# Designing a minibinder against an archaeal manganese transport regulator

A phenylalanine on a loop, flanked by an aspartate and a serine, marks this site on the manganese transport regulator of a Micrarchaeota archaeon. The neighbouring helices mix nonpolar side chains with charged ones. The binder is a helical protein of 71 residues. Nothing here has been measured: structures and outcomes alike come from computational prediction.

Target sequence: MSINESRQDYVRAIFVLSERNQEVRSKDLVSYLEVKKNTVSHMLSALRDEGFVSFQNYGSISLTKKGLLLAKQLTAKHRLIELFLTKVLKRNPSEVHDEACKLEHDFSEDSLKEMKKLLGNPSLDPHGKPISV

Starting binder: SSERIKEIAKILRRRYSPKELNDFIDRLLEELEKVKGSSEATDYRIALIILMKAAGKVDDDRVKRVKKILS

A model of the two together, with the target as the first chain:
């Protein structure tokens, strides 16, 4: 996994965890991403320095405006790929998360637009969640 | 466009084996044969084109079935 791909995974993870209406801390990322605490700490510092995250009171983590825009793009890409895997490739909806994570870094914006057209410009992913957030 | 279809096919070829890609083709053919002539078939036709490009070498029987459905 490249450094850019790892940063993308963290930004999307923070967004997903924040949608659960919970305070996001490094320990939540440790659990969600299944990585070590020191790895999470290093990455969060890098993401803050690059302008994607900010640290809040009591150690919580939030996305900046820049981070939120990226997170929404990455979430839409991920959900669209999950729909392709289930609808077209007939993969089990319970298995597609990890496959989509691996594929999402390979798609260009233009290839993603073509995939969206292929699927009939869908609004919902296989789990009933909105693709555009 | 044809170029974006080729890009998607390259991604799938990198991710899936030829056997898996041919299995996906077979599943799509079965679904298309059930829904022949319906509005649902259009979406799956483009997907079938992508999978054929990704698999590269597809046996003559599958090629014949694909051509019949896409005609």
């Amino acid at each position: 996994m490249s450094i850019n791909e790892s940063r993308q995974d963290y930004v999307r993870a923070i967004f997903v965890l924040s949608e659960r209406n919970q305070e996001v801390r490094s320990k939540d990322l440790v659990s969600y991403l299944e990585v070590k605490k020191n790895t999470v700490s290093h990455m969060l510092s890098a993401l803050r320095d690059e302008g994607f995250v900010s640290f809040q009171n009591y150690g919580s983590i939030s996305l900046t405006k820049k981070g939120l825009l990226l997170a929404k793009q990455l979430t839409a890409k991920h959900r669209l790929i999950e729909l392709f895997l289930t609808k077209v490739l007939k993969r089990n909806p319970s298995e597609v998360h990890d496959e989509a994570c691996k594929l999402e870094h390979d798609f260009s914006e233009d290839s993603l637009k073509e995939m969206k057209k292929l699927l009939g410009n869908p609004s919902l992913d296989p789990h009933g969640k909105p693709i555009s957030v | 466009s044809s170029e974006r279809i080729k890009e998607i096919a390259k991604i799938l070829r990198r991710r899936y084996s030829p056997k898996e890609l041919n299995d996906f083709i077979d599943r799509l053919l079965e679904e298309l044969e059930k829904v022949k002539g319906s509005s649902e078939a259009t979406d799956y036709r483009i997907a079938l084109i992508i999978l054929m490009k990704a698999a590269g070498k597809v046996d003559d029987d599958r090629v014949k079935r694909v051509k019949k459905i896409l005609s």

Each candidate changes the binder and is compared with the parent sequence, meaning the best design so far.

Candidate 1. We look at Glu7His, which is predicted to reduce binding. In the binder's first helix, Glu7 hydrogen-bonds to the target's Ser108 and Ser111, whereas histidine only rests against Ser111. A new salt bridge from binder Asp43 to target Lys90 does not compensate. A ring may suit this polar spot less well than a carboxylate.

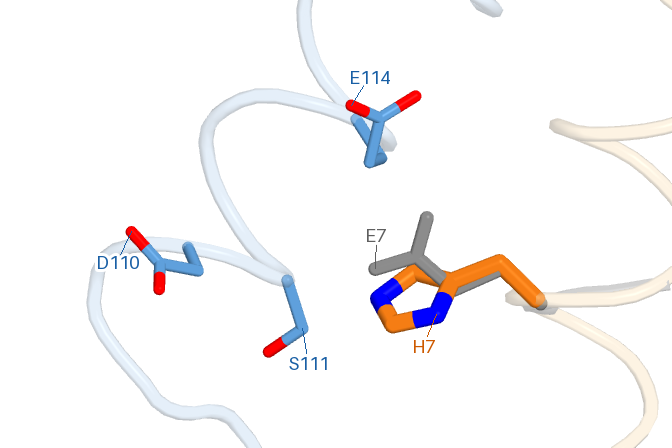
Glu7His near target Asp110, Ser111 and Glu114, with the old side chain gray, the new one orange and target residues blue. Each close-up shows one of several predicted models, with close polar atoms joined by dashes; the text follows the consensus of the predictions, so the two can differ.

Candidate 2. According to the structural model, Arg14Asn leaves binding about the same. Arg14, in the first helix, only grazes the target's Asp106, and asparagine makes no lasting contact. There is apparently little to lose here.

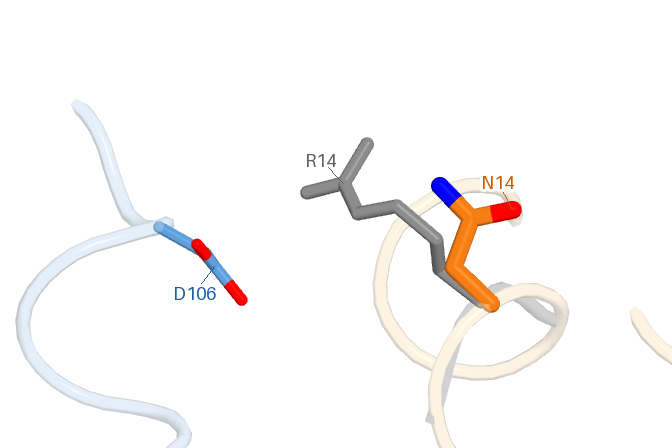
Arg14Asn beside target Asp106.

Candidate 3. The computed effect of Glu7Trp on binding is a reduction. Glutamate's hydrogen bonds to the target serines give way to a model with no reliable placement for the binder, so new contacts cannot be read. As with histidine, a bulky ring in place of an acid is a plausible cause.

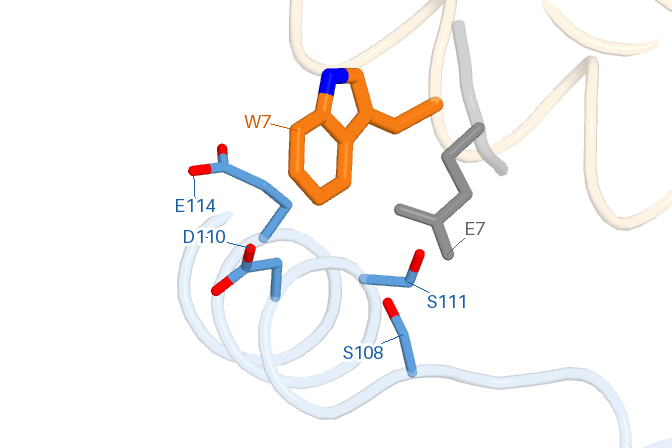
Glu7Trp with target Ser108, Asp110, Ser111 and Glu114.

Candidate 4. With Ile5Asp + Arg15Phe, both in the first helix, the binder is expected to bind less readily. Ile5 brushes the target's Glu114, while aspartate has no stable contact. Phe15 keeps arginine's packing on target Leu103 and adds Lys102. The pair makes the binder more negative beside acidic target residues, which may hurt, but we cannot assign the loss to either change.

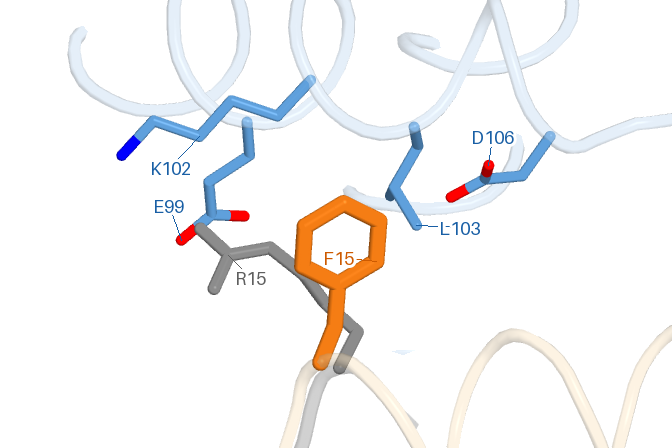
Arg15Phe among target Glu99, Lys102, Leu103 and Asp106.

Candidate 5. The likely effect of Glu31Asp is weaker predicted binding. From the second helix, Glu31 lies against the target's Lys90, and aspartate loses that contact. The charge is the same, so the missing methylene group, and with it reach, probably matters.

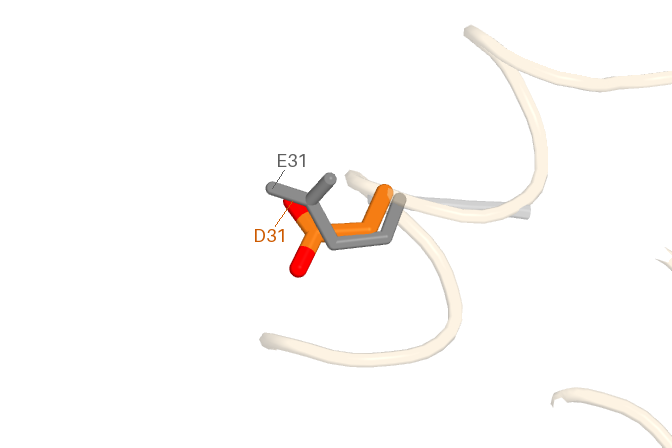
Glu31Asp, with no target residue near enough to draw.

Candidate 6. The Ile11Asn variant is judged far worse in predicted binding. Ile11, in the first helix, packs against the target's Asp106 and Phe107; with asparagine, the model cannot settle on a bound arrangement. A polar amide is presumably a poor partner for the phenyl ring.

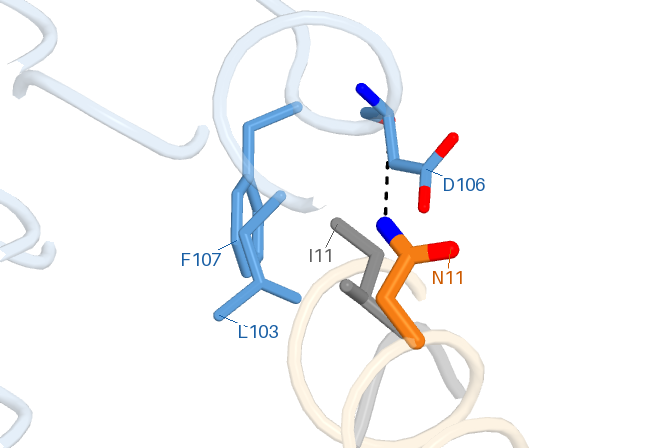
Ile11Asn facing target Leu103, Asp106 and Phe107.

Candidate 7. We look at Ser1Arg, and the prediction is essentially unchanged binding. At the binder's N-terminus, serine makes a backbone hydrogen bond to the target's Glu114. Arginine instead packs on that glutamate and forms a salt bridge, but also approaches the positive target Lys117. Attraction and repulsion may cancel.

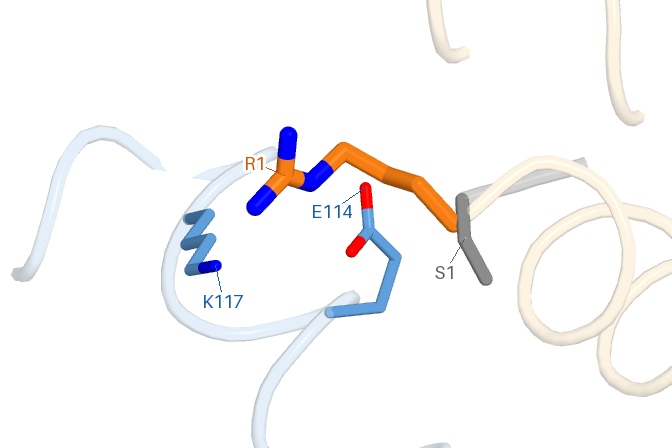
Ser1Arg near target Glu114 and Lys117.

Candidate 8. According to the model, Asp43Glu leaves binding roughly unaffected. Asp43, in the third helix, has only glancing contact with the target's Lys87 and Leu118. The longer glutamate forms a salt bridge with Lys87, but such pairs often add little when water competes for both charges.

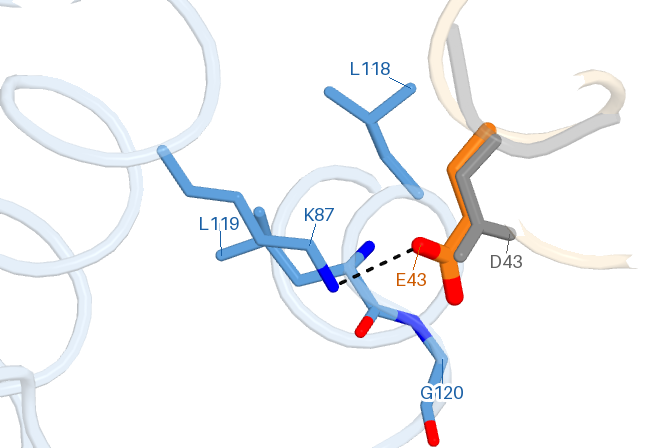
Asp43Glu with target Lys87, Leu118, Leu119 and Gly120.

Candidate 9. The predicted effect of Tyr16Leu on binding is a large reduction. From the loop after the first helix, Tyr16 packs on the target's Leu89 and hydrogen-bonds to Glu99. The leucine variant has no dependable pose. Leucine is nonpolar but lacks both ring and hydroxyl, suggesting that hydrophobicity alone is insufficient.

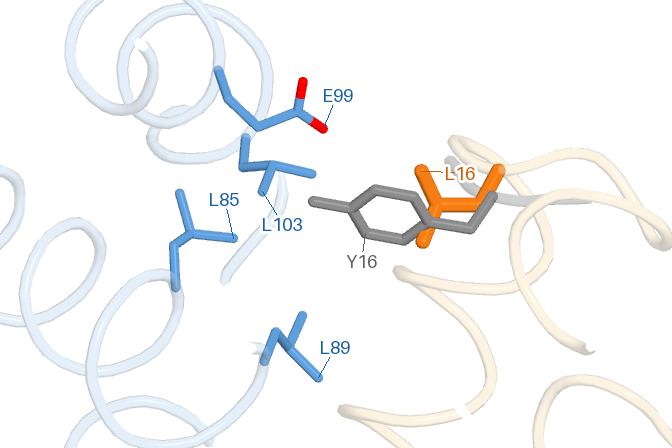
Tyr16Leu among target Leu85, Leu89, Glu99 and Leu103.

Candidate 10. With Tyr16Lys, the binder is expected to bind far less readily. Lysine could in principle pair with the target's Glu99, yet no trustworthy complex emerges. A flexible, charged chain probably cannot replace the tyrosine ring against target Leu89.

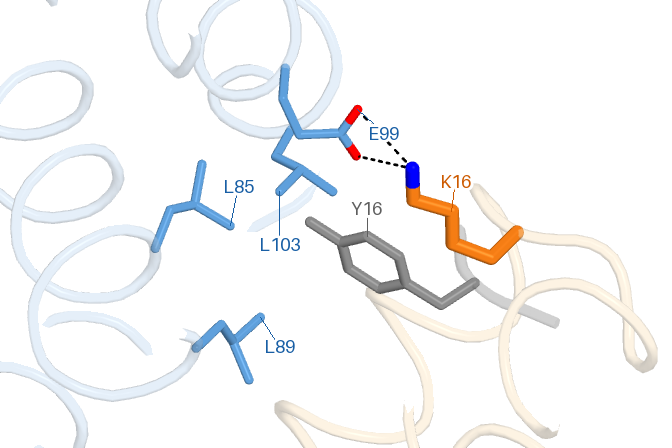
Tyr16Lys among target Leu85, Leu89, Glu99 and Leu103.

Candidate 11. The likely effect of Tyr44Asp + Ile50Leu, both in the third helix, is stronger predicted binding. Tyr44's hydrogen bond to the target's Lys90 becomes a salt bridge from aspartate. Ile50 only skims target Leu118, whereas leucine, branching farther from the backbone, packs on Phe84. Either the charge pairing or the nonpolar fit could be responsible. Both changes enter the parent sequence.

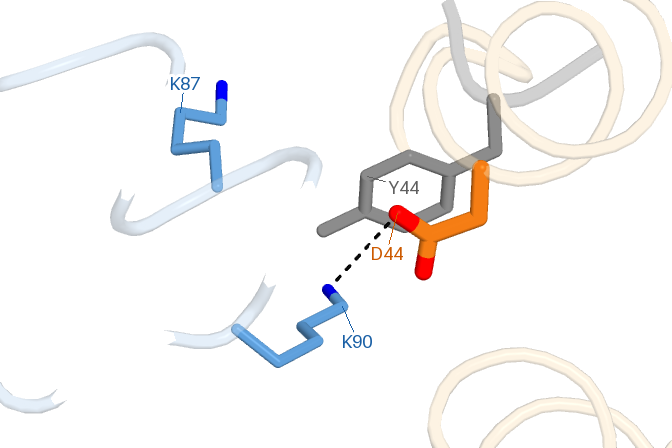
Tyr44Asp near target Lys87 and Lys90.

Candidate 12. The Tyr16Asn + Phe24Met variant is judged far worse in modelled binding. In the parent sequence, Tyr16 engages the target's Leu89 and Glu99, and Phe24, in the second helix, lies against Leu89 and Arg91. Without these rings, the binder's placement is uncertain. Losing tyrosine could suffice, given the earlier substitutions, so methionine's effect is unknown.

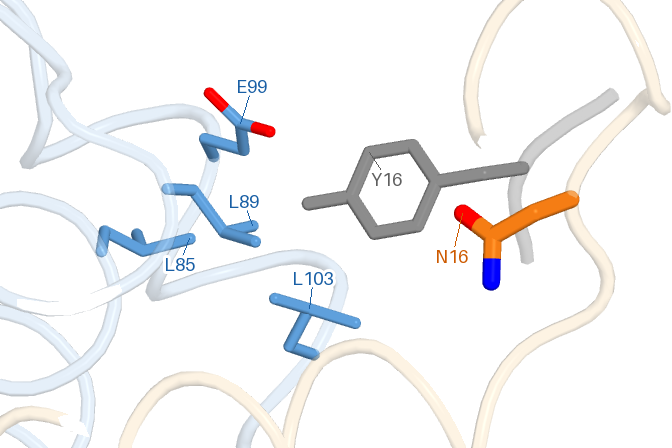
Tyr16Asn with target Leu85, Leu89, Glu99 and Leu103.

Candidate 13. We look at Arg4Tyr, which is predicted to make little difference to binding. Arg4, in the first helix, packs on the target's Asp110 and Glu114 and forms a salt bridge with Asp110. Tyrosine keeps the packing without the bridge, and binder Glu7 loses its hydrogen bond to target Ser111. Covering this surface may matter more than charge.

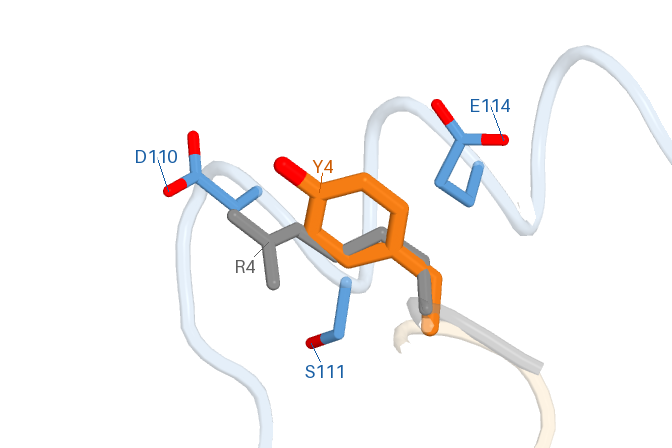
Arg4Tyr near target Asp110, Ser111 and Glu114.

Candidate 14. According to the model, Ile11Val increases binding. Valine retains isoleucine's packing on the target's Asp106 and Phe107. Meanwhile binder Glu7 gains a hydrogen bond to target Ser108, and binder Ile8 gains contact with Ser111. Unlike asparagine, valine stays nonpolar, and its smaller size may let the helix seat better. Val11 joins the parent sequence.

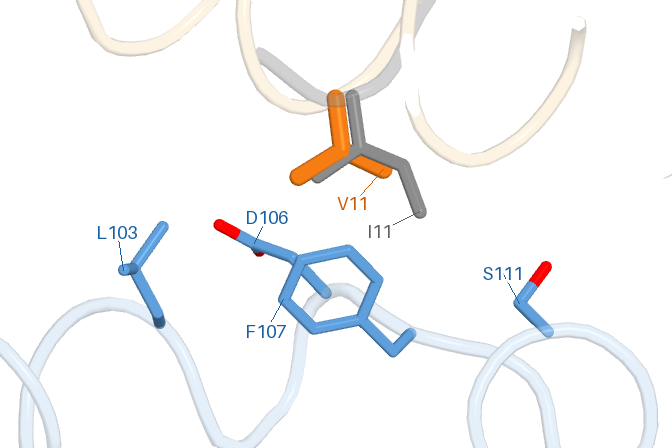
Ile11Val facing target Leu103, Asp106, Phe107 and Ser111.

Candidate 15. The computed effect of Glu7Asp on binding is about neutral. Aspartate gives up both hydrogen bonds to the target serines and hardly reaches Ser111. Binder Ile8 gains target Phe84, while binder Ser1 and Ile5 lose their contacts with Glu114, and Arg4 its packing on Asp110. The serine bonds thus seem dispensable in this parent sequence; histidine and tryptophan may have suffered from bulk or lost charge instead.

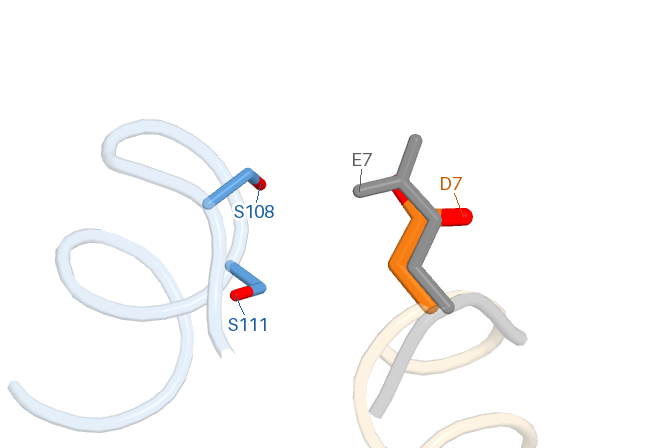
Glu7Asp beside target Ser108 and Ser111.

Candidate 16. With Ile46Arg, the binder is expected to bind more readily. Ile46, in the third helix, packs on the target's Leu118, whereas arginine only brushes Lys117 and Leu118. Binder Leu51 gains packing on target Val88, perhaps through a small shift of the helix, but the contacts do not clearly explain the improvement. Arg46 is carried forward.

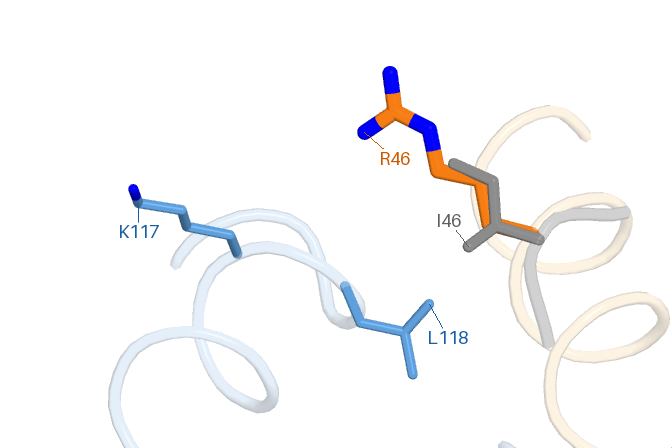
Ile46Arg near target Lys117 and Leu118.

Candidate 17. The likely effect of Tyr16Thr + Asp43Tyr is much weaker predicted binding. Tyr16 had engaged the target's Leu89 and Glu99, while Asp43 only skirted Leu118, Leu119 and Gly120. The variant yields no convincing pose. Threonine has a hydroxyl but lacks tyrosine's ring and reach, a plausible cause, although Tyr43 may contribute.

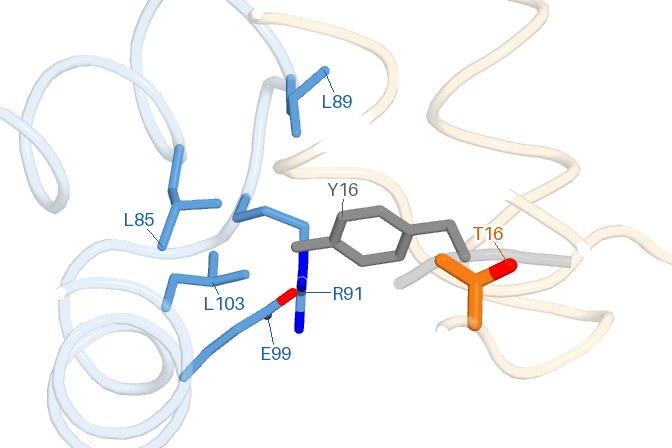
Tyr16Thr among target Leu85, Leu89, Arg91, Glu99 and Leu103.

Candidate 18. The Arg4Tyr + Phe24Tyr variant is judged about equivalent in predicted binding. Tyr4 keeps the packing on the target's Asp110 and Glu114, exchanging the Asp110 salt bridge for a hydrogen bond. Tyr24 lies on target Leu89 and Arg91 as phenylalanine did, and binder Arg27 no longer sits near the like-charged Arg91. Both positions appear to tolerate tyrosine, and the parent sequence stands.

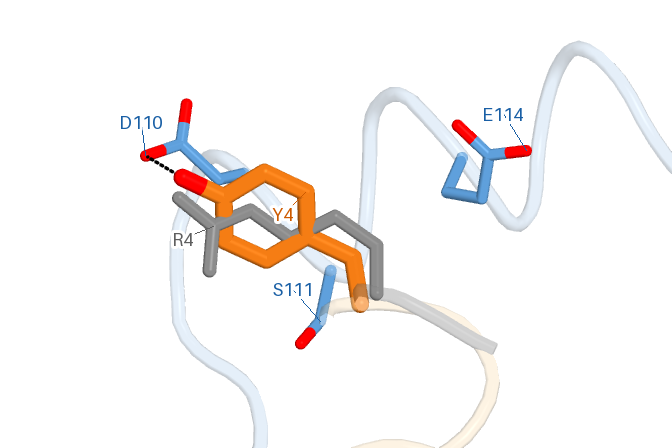
Arg4Tyr beside target Asp110, Ser111 and Glu114.

The best design is candidate 16, which carries Ile11Val + Tyr44Asp + Ile46Arg + Ile50Leu. It is predicted to bind far better than the starting binder, with a confidently modelled interface.

Final binder: SSERIKEIAKVLRRRYSPKELNDFIDRLLEELEKVKGSSEATDDRRALILLMKAAGKVDDDRVKRVKKILS

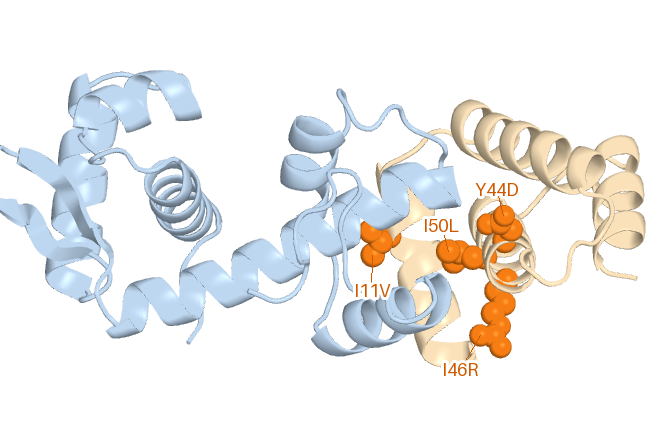
The final complex, with the target pale blue, the binder pale orange and side chains that differ from the start as orange spheres.

What does this target want? The predictions favor tyrosine at binder position 16, with its ring on target Leu89 and a hydrogen bond to Glu99; every candidate lacking it fares far worse. They favor a compact nonpolar residue at binder position 11 against target Phe107, with valine ahead of isoleucine. The binder's Ile8, Leu12, Phe24, Ala47, Leu50 and Leu51 supply further packing across the target's Phe107, Met115, Phe84, Val88 and Leu89, though most are never varied.

Around this core, the predictions favor glutamate at binder position 31, long enough to reach target Lys90, an acid at position 7, and arginine at 46 for reasons that remain unclear. Binder Asp44 and Leu50 are supported only as a pair, and the Asp44 salt bridge is not among the final model's contacts. Binder positions 1, 4, 14 and 43 tolerate the single changes tried, and new salt bridges at 1 and 43 bring no clear gain. The changes to avoid are replacing Tyr16, making position 11 polar, placing a ring at 7, shortening Glu31, and combining Asp5 with Phe15.